# Edits to a nanobody modelled against a psyllid lamin-associated protein

The target was soluble lamin-associated protein of 75 kDa-like isoform X1, from Psyllidae.

Target sequence: MKDGWKEVTDKDDTRVYESLLAQYSPSTELNECSFDMADPGDAVCLLWVQGEPAGFCTLKPKGCWIEELSEQYTMLTLDTIFVLPQYRQKGHVLSLLEELMRRQPGEDLGFSSPISSSMYAVLSRFLWSHPEYRTKLWEIQHGGGEGDRELIWYNMRRRNLIHTAGA

Starting nanobody (VHH) binder, numbered sequentially: QVQLQESGGGLVQPGGSLRLSCAASGSISSFWWTGWYRQPPGKQREWVATITRGGVLLYADSVKGRFAISRDNAKNTVYLQMNDLKPEDTAVYYCNAFGLFESSWGQGTQVTVSS

Structure prediction before any mutation:
């Protein structure tokens, strides 16, 4: 019985991913869901809970080409992530983040803008418990080059100050 | 756990060529991405090239057009063909394989391009 995050490596898993993508089109989601299929060079993962597909994510490798802009991703980037509402806040996204950072020690991880409020909440918990990653996680636009990236930890503090002052 | 071993480094004159090999102890087709990084003397490690599971080839700007990455899945080996070598290509070259549940680095092979 499949449980946890698993790579999409065969045609059966690809059909599950395509079904989830079609079922949860971006027009019905407020968050990081992609409107398009992952590119051929992207990594795709499915989240399984007791044999049921519960979500997906896509990752852009460093160097992945953005043809429209004639530029490349400067860092490994979590491009889309979607978890069904009933499986949220169960530690699944935190577990994914722990694995990704462990797999590339010393490297940056990007998150494609915009980042949803729910994802920011997860990142807040992650960065509170992992001070060593506060300088490694970036919200990015395009390929995340100079001027197109901001540290998520800094953004969270700025948003919190603005929200608190405006409330 | 897949182990990676680089070979093919050495001393070469500017404009010369070298072919690096990265032999894996197991299947490299199970990883999302395999590729090469390098660490020049006194500098941080930098990315060079990647070949994805699906065969997409990615290169850093500094090596595009001069280096070619390739893979032989039957031999569990990834190659880096380096042509038109320049002194700034001098570095320890590392092979890397990356996936969700396993990643691996080789121990490196020295490439020196004499000025």
């Amino acid at each position: 019985m499949k449980d946890g995050w698993k790579e999409v490596t065969d045609k059966d898993d690809t059909r599950v991913y395509e079904s989830l993508l079609a079922q949860y089109s971006p027009s019905t989601e407020l968050n990081e869901c992609s409107f398009d299929m992952a590119d051929p060079g992207d990594a795709v993962c499915l989240l399984w809970v007791q044999g049921e597909p519960a979500g997906f994510c896509t990752l852009k490798p460093k160097g992945c080409w953005i043809e429209e802009l004639s530029e490349q991703y400067t860092m490994l980037t979590l491009d889309t992530i979607f978890v069904l509402p009933q499986y949220r806040q169960k530690g699944h996204v935190l577990s994914l983040l722990e694995e990704l950072m462990r797999r590339q020690p010393g490297e940056d991880l990007g998150f494609s803008s915009p980042i949803s409020s729910s994802m920011y909440a997860v990142l807040s918990r992650f960065l509170w418990s992992h001070p060593e990653y506060r300088t490694k996680l970036w919200e990015i636009q395009h390929g995340g080059g100079e001027g197109d990236r901001e540290l998520i930890w800094y953004n969270m503090r700025r948003r919190n100050l603005i929200h608190t002052a405006g409330a | 756990q897949v182990q990676l071993q680089e070979s093919g480094g050495g001393l070469v004159q500017p404009g010369g060529s070298l072919r690096l090999s990265c032999a894996a102890s197991g299947s490299i087709s199970s990883f999302w991405w395999t590729g090469w990084y390098r660490q020049p003397p006194g500098k941080q490690r930098e990315w060079v090239a990647t070949i994805t599971r699906g065969g997409v080839l990615l290169y850093a700007d500094s090596v595009k057009g001069r280096f070619a990455i390739s893979r032989d899945n039957a031999k569990n080996t990834v190659y880096l063909q380096m042509n038109d070598l320049k002194p700034e290509d001098t570095a320890v070259y590392y092979c890397n394989a990356f996936g969700l549940f396993e990643s691996s680095w080789g121990q490196g092979t020295q490439v020196t391009v004499s000025s």

All structures and outcomes were computed predictions, and none was confirmed by experiment.

## Trial 1: W33E

With W33E included, the binder was predicted to fall far short of the starting design. In CDR1, W33 had rested against target A43, L59, K60, P61 and L76 and hydrogen-bonded to the backbone of target G41. The variant could not be placed reliably. Glutamate probably suited this site poorly because it brought a charge to a largely nonpolar patch and lacked both the indole's surface and its hydrogen-bond donor.

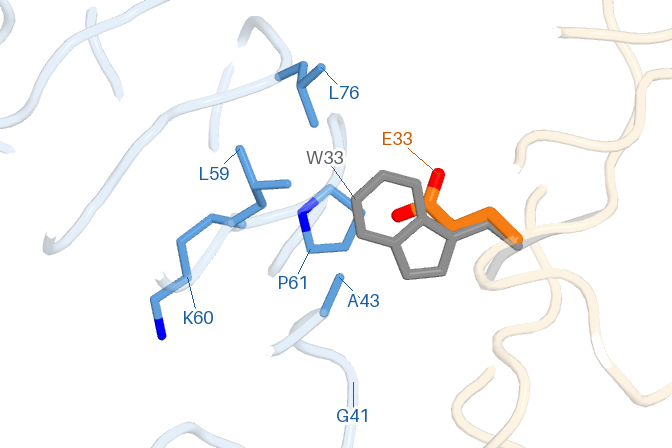
W33E overlaid on the earlier pose, with the old side chain gray, the new one orange and target G41, A43, L59, P61 and L76 blue. Dashes in these pictures mark polar contacts in a single prediction; the description keeps to bonds found in a majority of the models.

## Trial 2: L58I/F98N/L100F

The modelled complex bearing L58I/F98N/L100F was likely far looser than that of the running best. Binder L58 in CDR2 had contacted target P61, G63 and C64. In CDR3, F98 had met target L76 and R103, and binder L100 had met target W5. No dependable arrangement emerged for the variant. Replacing the F98 ring with a small amide plausibly cost nonpolar contact, but the edits were not separated.

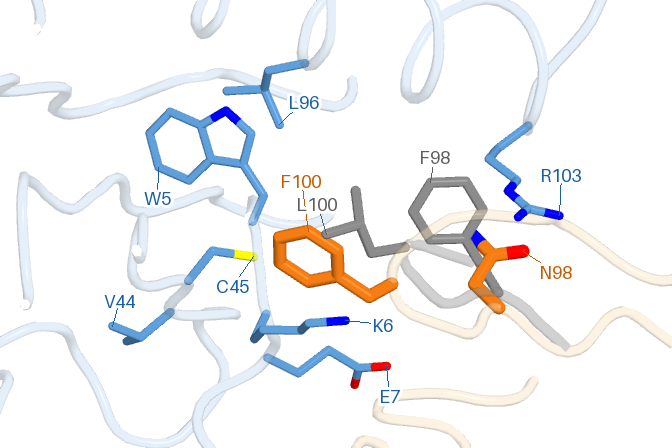
L100F and F98N overlaid on the earlier pose, near target W5, C45, L96 and R103.

## Trial 3: S30E/T52S/L100Y

On the computed evidence, S30E/T52S/L100Y was a large loss for binding. Binder S30 had only grazed target E7, binder T52 had lain against target G41, and binder L100 had contacted target W5. The variant's position was uncertain. Repulsion from target E7, loss of the threonine methyl group and the bulk of tyrosine were all possible causes.

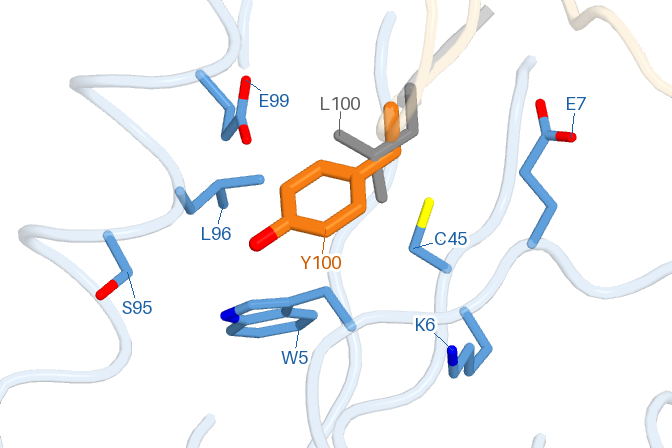
L100Y near target W5, E7, C45, L96 and E99.

## Trial 4: W33Y

The sequence containing W33Y was predicted to bind far more loosely than the running best, and it found no well-defined placement. Aromatic character alone thus appeared insufficient at binder position 33. Tyrosine's single ring probably could not cover the patch around target A43, L59 and L76 while also donating a hydrogen bond to target G41, as tryptophan had.

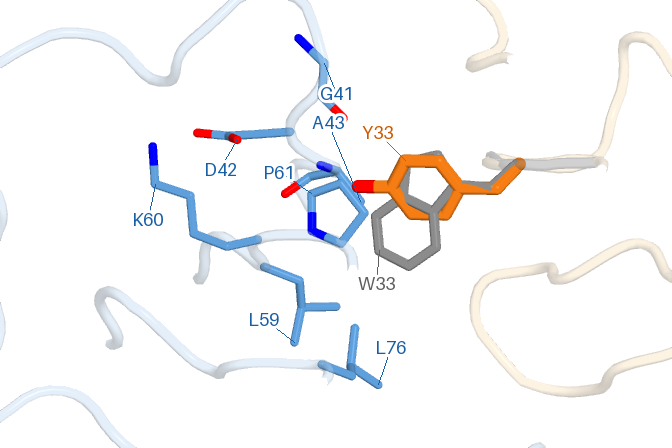
W33Y overlaid on the earlier pose, among target G41, A43, L59, P61 and L76.

## Trial 5: L58F/G99R/S103A

As long as it carried L58F/G99R/S103A, the binder was expected to underperform the running best by a wide margin. Alanine removed the hydroxyl with which binder S103 had bonded to the backbone of target R103. The other edits added a ring beside target P61 and a long, positive side chain near target R103. Without a trustworthy model of the complex, the loss could not be assigned to any one change.

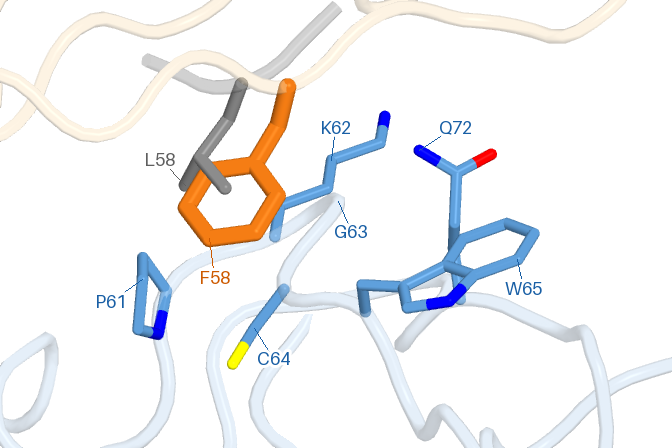
L58F beside target P61, G63, C64 and W65.

## Trial 6: L58Y/G99K/E102S

The complex formed with L58Y/G99K/E102S was predicted to be far tighter, and this variant became the running best. Binder Y58 kept the contacts with target P61, G63 and C64 and also reached target W65. Binder K99 and S102 made only marginal contact. Nearby, however, binder L100 gained contacts with target L96 and L100, and binder F101 with target E99. The longer aromatic side chain, a resettling of CDR3 against the target helix, or both could have accounted for the gain.

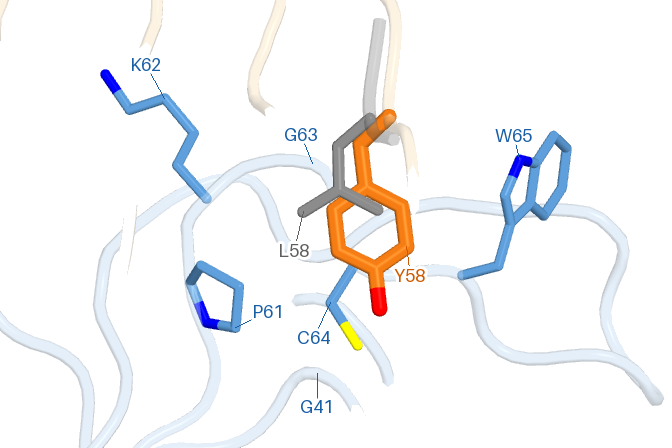
L58Y beside target P61, G63, C64 and W65.

## Trial 7: S102E/S103N

Judged by the prediction, S102E/S103N was a gain for binding, and both edits were carried forward. Binder position 102 returned to glutamate and stayed peripheral, so serine there appeared dispensable. Binder N103, like the serine before it, lay against target R103 and bonded to its backbone. The contact changes occurred at binder L100, which left target L96 and L100, met target W5 and formed a backbone hydrogen bond to target E7. The benefit may therefore have come indirectly, through a shift of the loop.

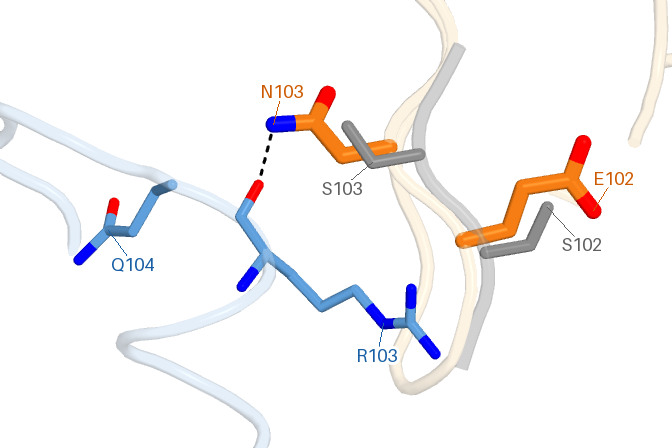
S103N and S102E beside target R103 and Q104.

## Trial 8: Y58F/F98N/L100M

The sequence containing Y58F/F98N/L100M was computed to bind much more loosely than the running best, with no reliable fit on the target. The edits removed the hydroxyl of binder Y58, took away the ring facing target L76, and put flexible methionine where leucine had met target W5, E7 and C45. F98N had also accompanied the loss in trial 2, which cast suspicion on it without isolating it.

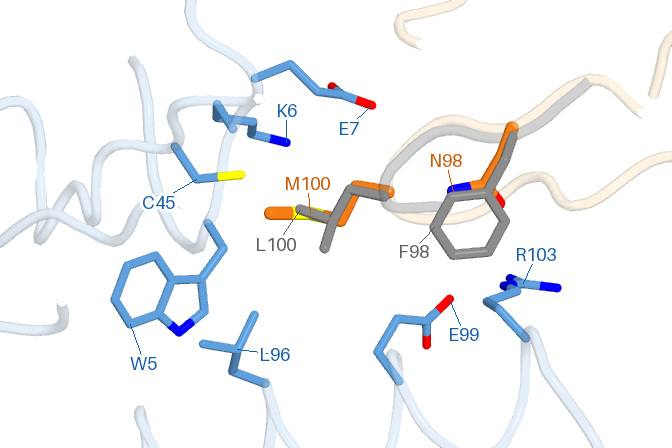
L100M and F98N overlaid on the earlier pose, near target W5, E7, C45 and R103.

## Trial 9: T50N/Y58H/E102L

With T50N/Y58H/E102L present, the binder was predicted to trail far behind the running best. Binder T50 and E102 had only skimmed target K62 and R103, respectively, whereas Y58 had covered target P61, G63, C64 and W65. The smaller, more polar histidine may have covered that surface poorly, although the variant's placement was unresolved and the other edits could have contributed.

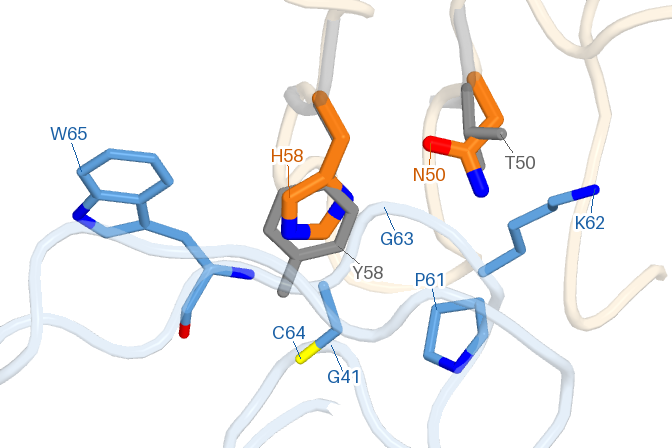
Y58H and T50N overlaid on the earlier pose, near target P61, K62, G63 and W65.

## Trial 10: F101S

The modelled complex bearing F101S was likely tighter, and the edit entered the running best. Binder F101 had contacted target W5 and E99 and made a backbone hydrogen bond to target R103. S101 instead bonded to target E7 through both its backbone and its side chain. Meanwhile, binder L100 gained contacts with target E99 and L100 and a backbone hydrogen bond to target R103. The small hydroxyl-bearing residue probably gave the target glutamate a polar partner while leaving the neighbouring leucine room to reach the helix.

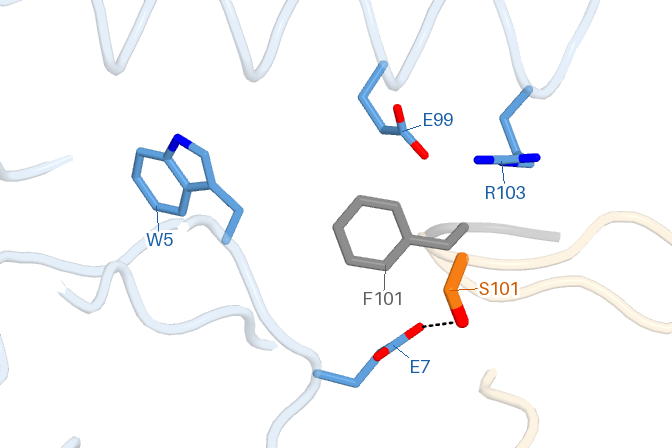
F101S among target W5, E7, E99 and R103.

## Trial 11: F98V/E102W

As modelled, F98V/E102W was a large loss for binding. Binder F98 had leaned on target L76 and R103, but V98 only brushed the latter, and W102 found no consistent partner. Binder L100 lost its backbone bond to target R103, and S101 lost its bonds to target E7. The phenyl ring may have braced CDR3, though the added tryptophan could also have disturbed the loop.

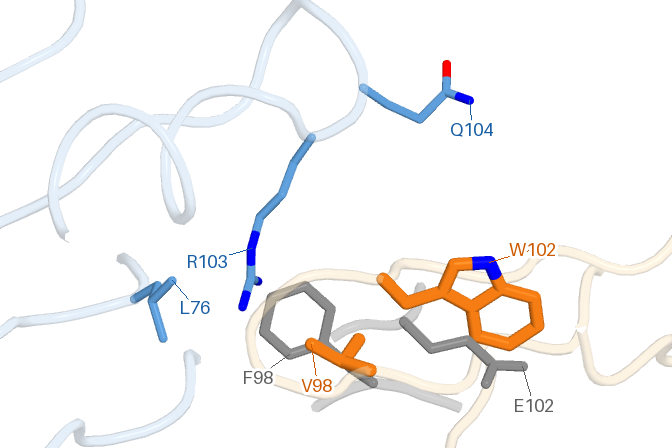
F98V and E102W near target L76, R103 and Q104.

## Trial 12: W32S/Y58Q/S101T

The sequence containing W32S/Y58Q/S101T was expected to bind far more weakly than the running best, and its orientation remained undetermined. Binder W32 in CDR1 had spanned target E7, A43, C45 and L59. Removing both its ring and that of Y58 probably sacrificed much buried surface. Threonine retained a hydroxyl at binder position 101, but its own effect was unknown.

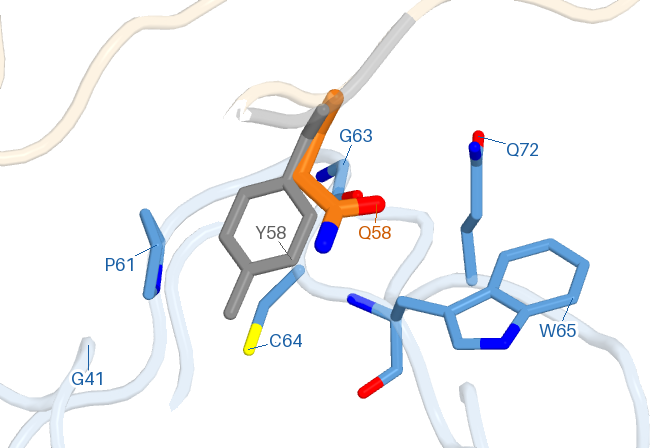
Y58Q near target P61, G63, C64 and W65.

## Trial 13: Y58N/L100Y

Carrying Y58N/L100Y, the binder was predicted to underperform the running best severely. Binder N58 contacted only target G63, and binder W33 lost its bond to target G41 and its contacts with target L59 and K60. Binder Y100 added target L96 but lost the backbone bond to target E7. A smaller residue at one site and a larger one at another may have tilted the binder, disturbing the unedited W33.

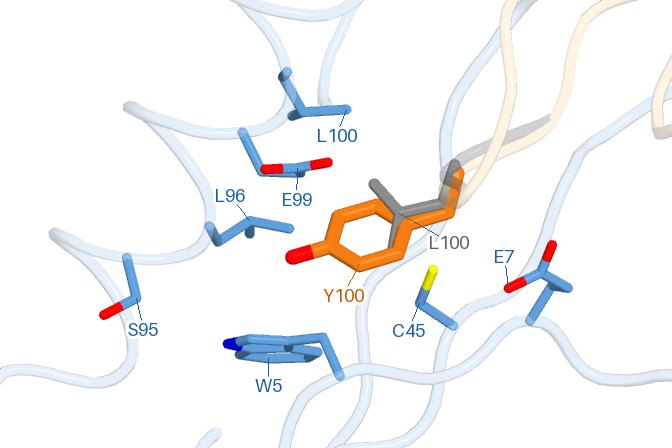
L100Y among target W5, E7, C45, L96, E99 and L100.

## Trial 14: L100V/N103R

The complex formed with L100V/N103R was computed to be far looser than that of the running best. Binder V100 kept the backbone hydrogen bonds and the contacts with target E7 and C45, but no longer reached target W5, E99 or L100. The binder's new arginine still touched target R103 but did not bond to its backbone. Valine's shorter reach, the missing bond and the adjacent positive charges could each have mattered.

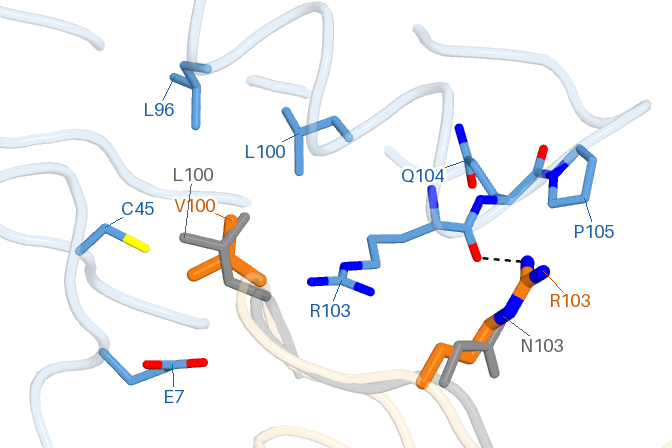
L100V and N103R near target E7, C45, L100 and R103.

## Trial 15: R53Q

By the prediction, R53Q made little difference to binding, and it was not carried forward. Binder R53 in CDR2 had formed a salt bridge with target E7 in the starting design, but in the running best it bonded to the backbone of target V8 and T9. Q53 made no lasting contact. Those bonds apparently contributed little, perhaps because water could replace them.

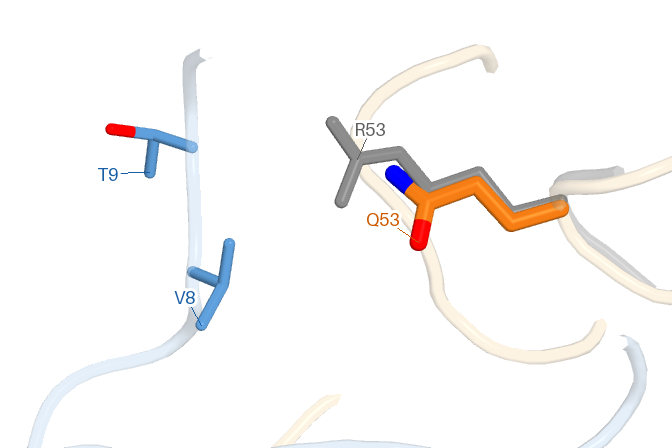
R53Q beside target V8 and T9.

## L58Y/G99K/F101S/S103N and the target's preferences

The overall best design, obtained in trial 10, carried L58Y/G99K/F101S/S103N. Its interface was modelled with confidence, and it was predicted to bind far better than the starting design.

Its sequence was: QVQLQESGGGLVQPGGSLRLSCAASGSISSFWWTGWYRQPPGKQREWVATITRGGVLYYADSVKGRFAISRDNAKNTVYLQMNDLKPEDTAVYYCNAFKLSENSWGQGTQVTVSS

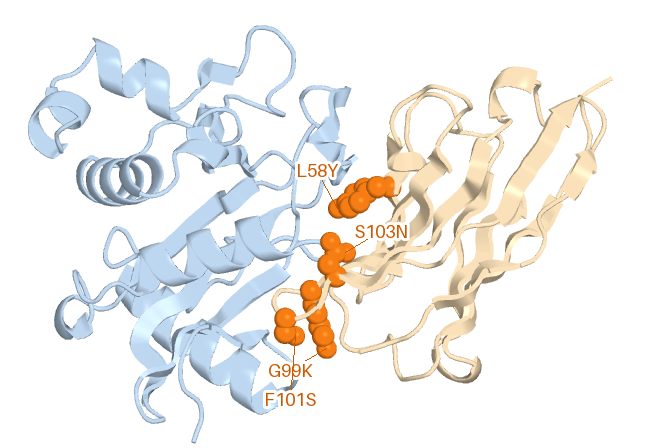
The whole final complex, with the target pale blue, the binder pale orange and the side chains that differed from the start as orange spheres.

The predictions favored large aromatic side chains at binder positions 32, 33, 58 and 98. The evidence was firmest for W33, which combined nonpolar contact with a bond to target G41 and which even tyrosine could not replace. Support for W32 against target A43, C45 and L59, Y58 against target P61 and W65, and F98 against target L76 and R103 came only from combined edits.

Along CDR3, the predictions favored leucine at binder position 100, reaching from target W5 to the helix, and a small hydrogen-bonding serine at 101, facing target E7. Binder K99 and N103 arrived in favorable combinations, the latter preserving a bond to the backbone of target R103, while binder position 53 tolerated glutamine. The changes to avoid, by these predictions, were replacement of W33 and, less certainly, removal of the other aromatic rings, a shorter or aromatic residue at binder position 100, and loss of the hydrogen bond from binder position 103.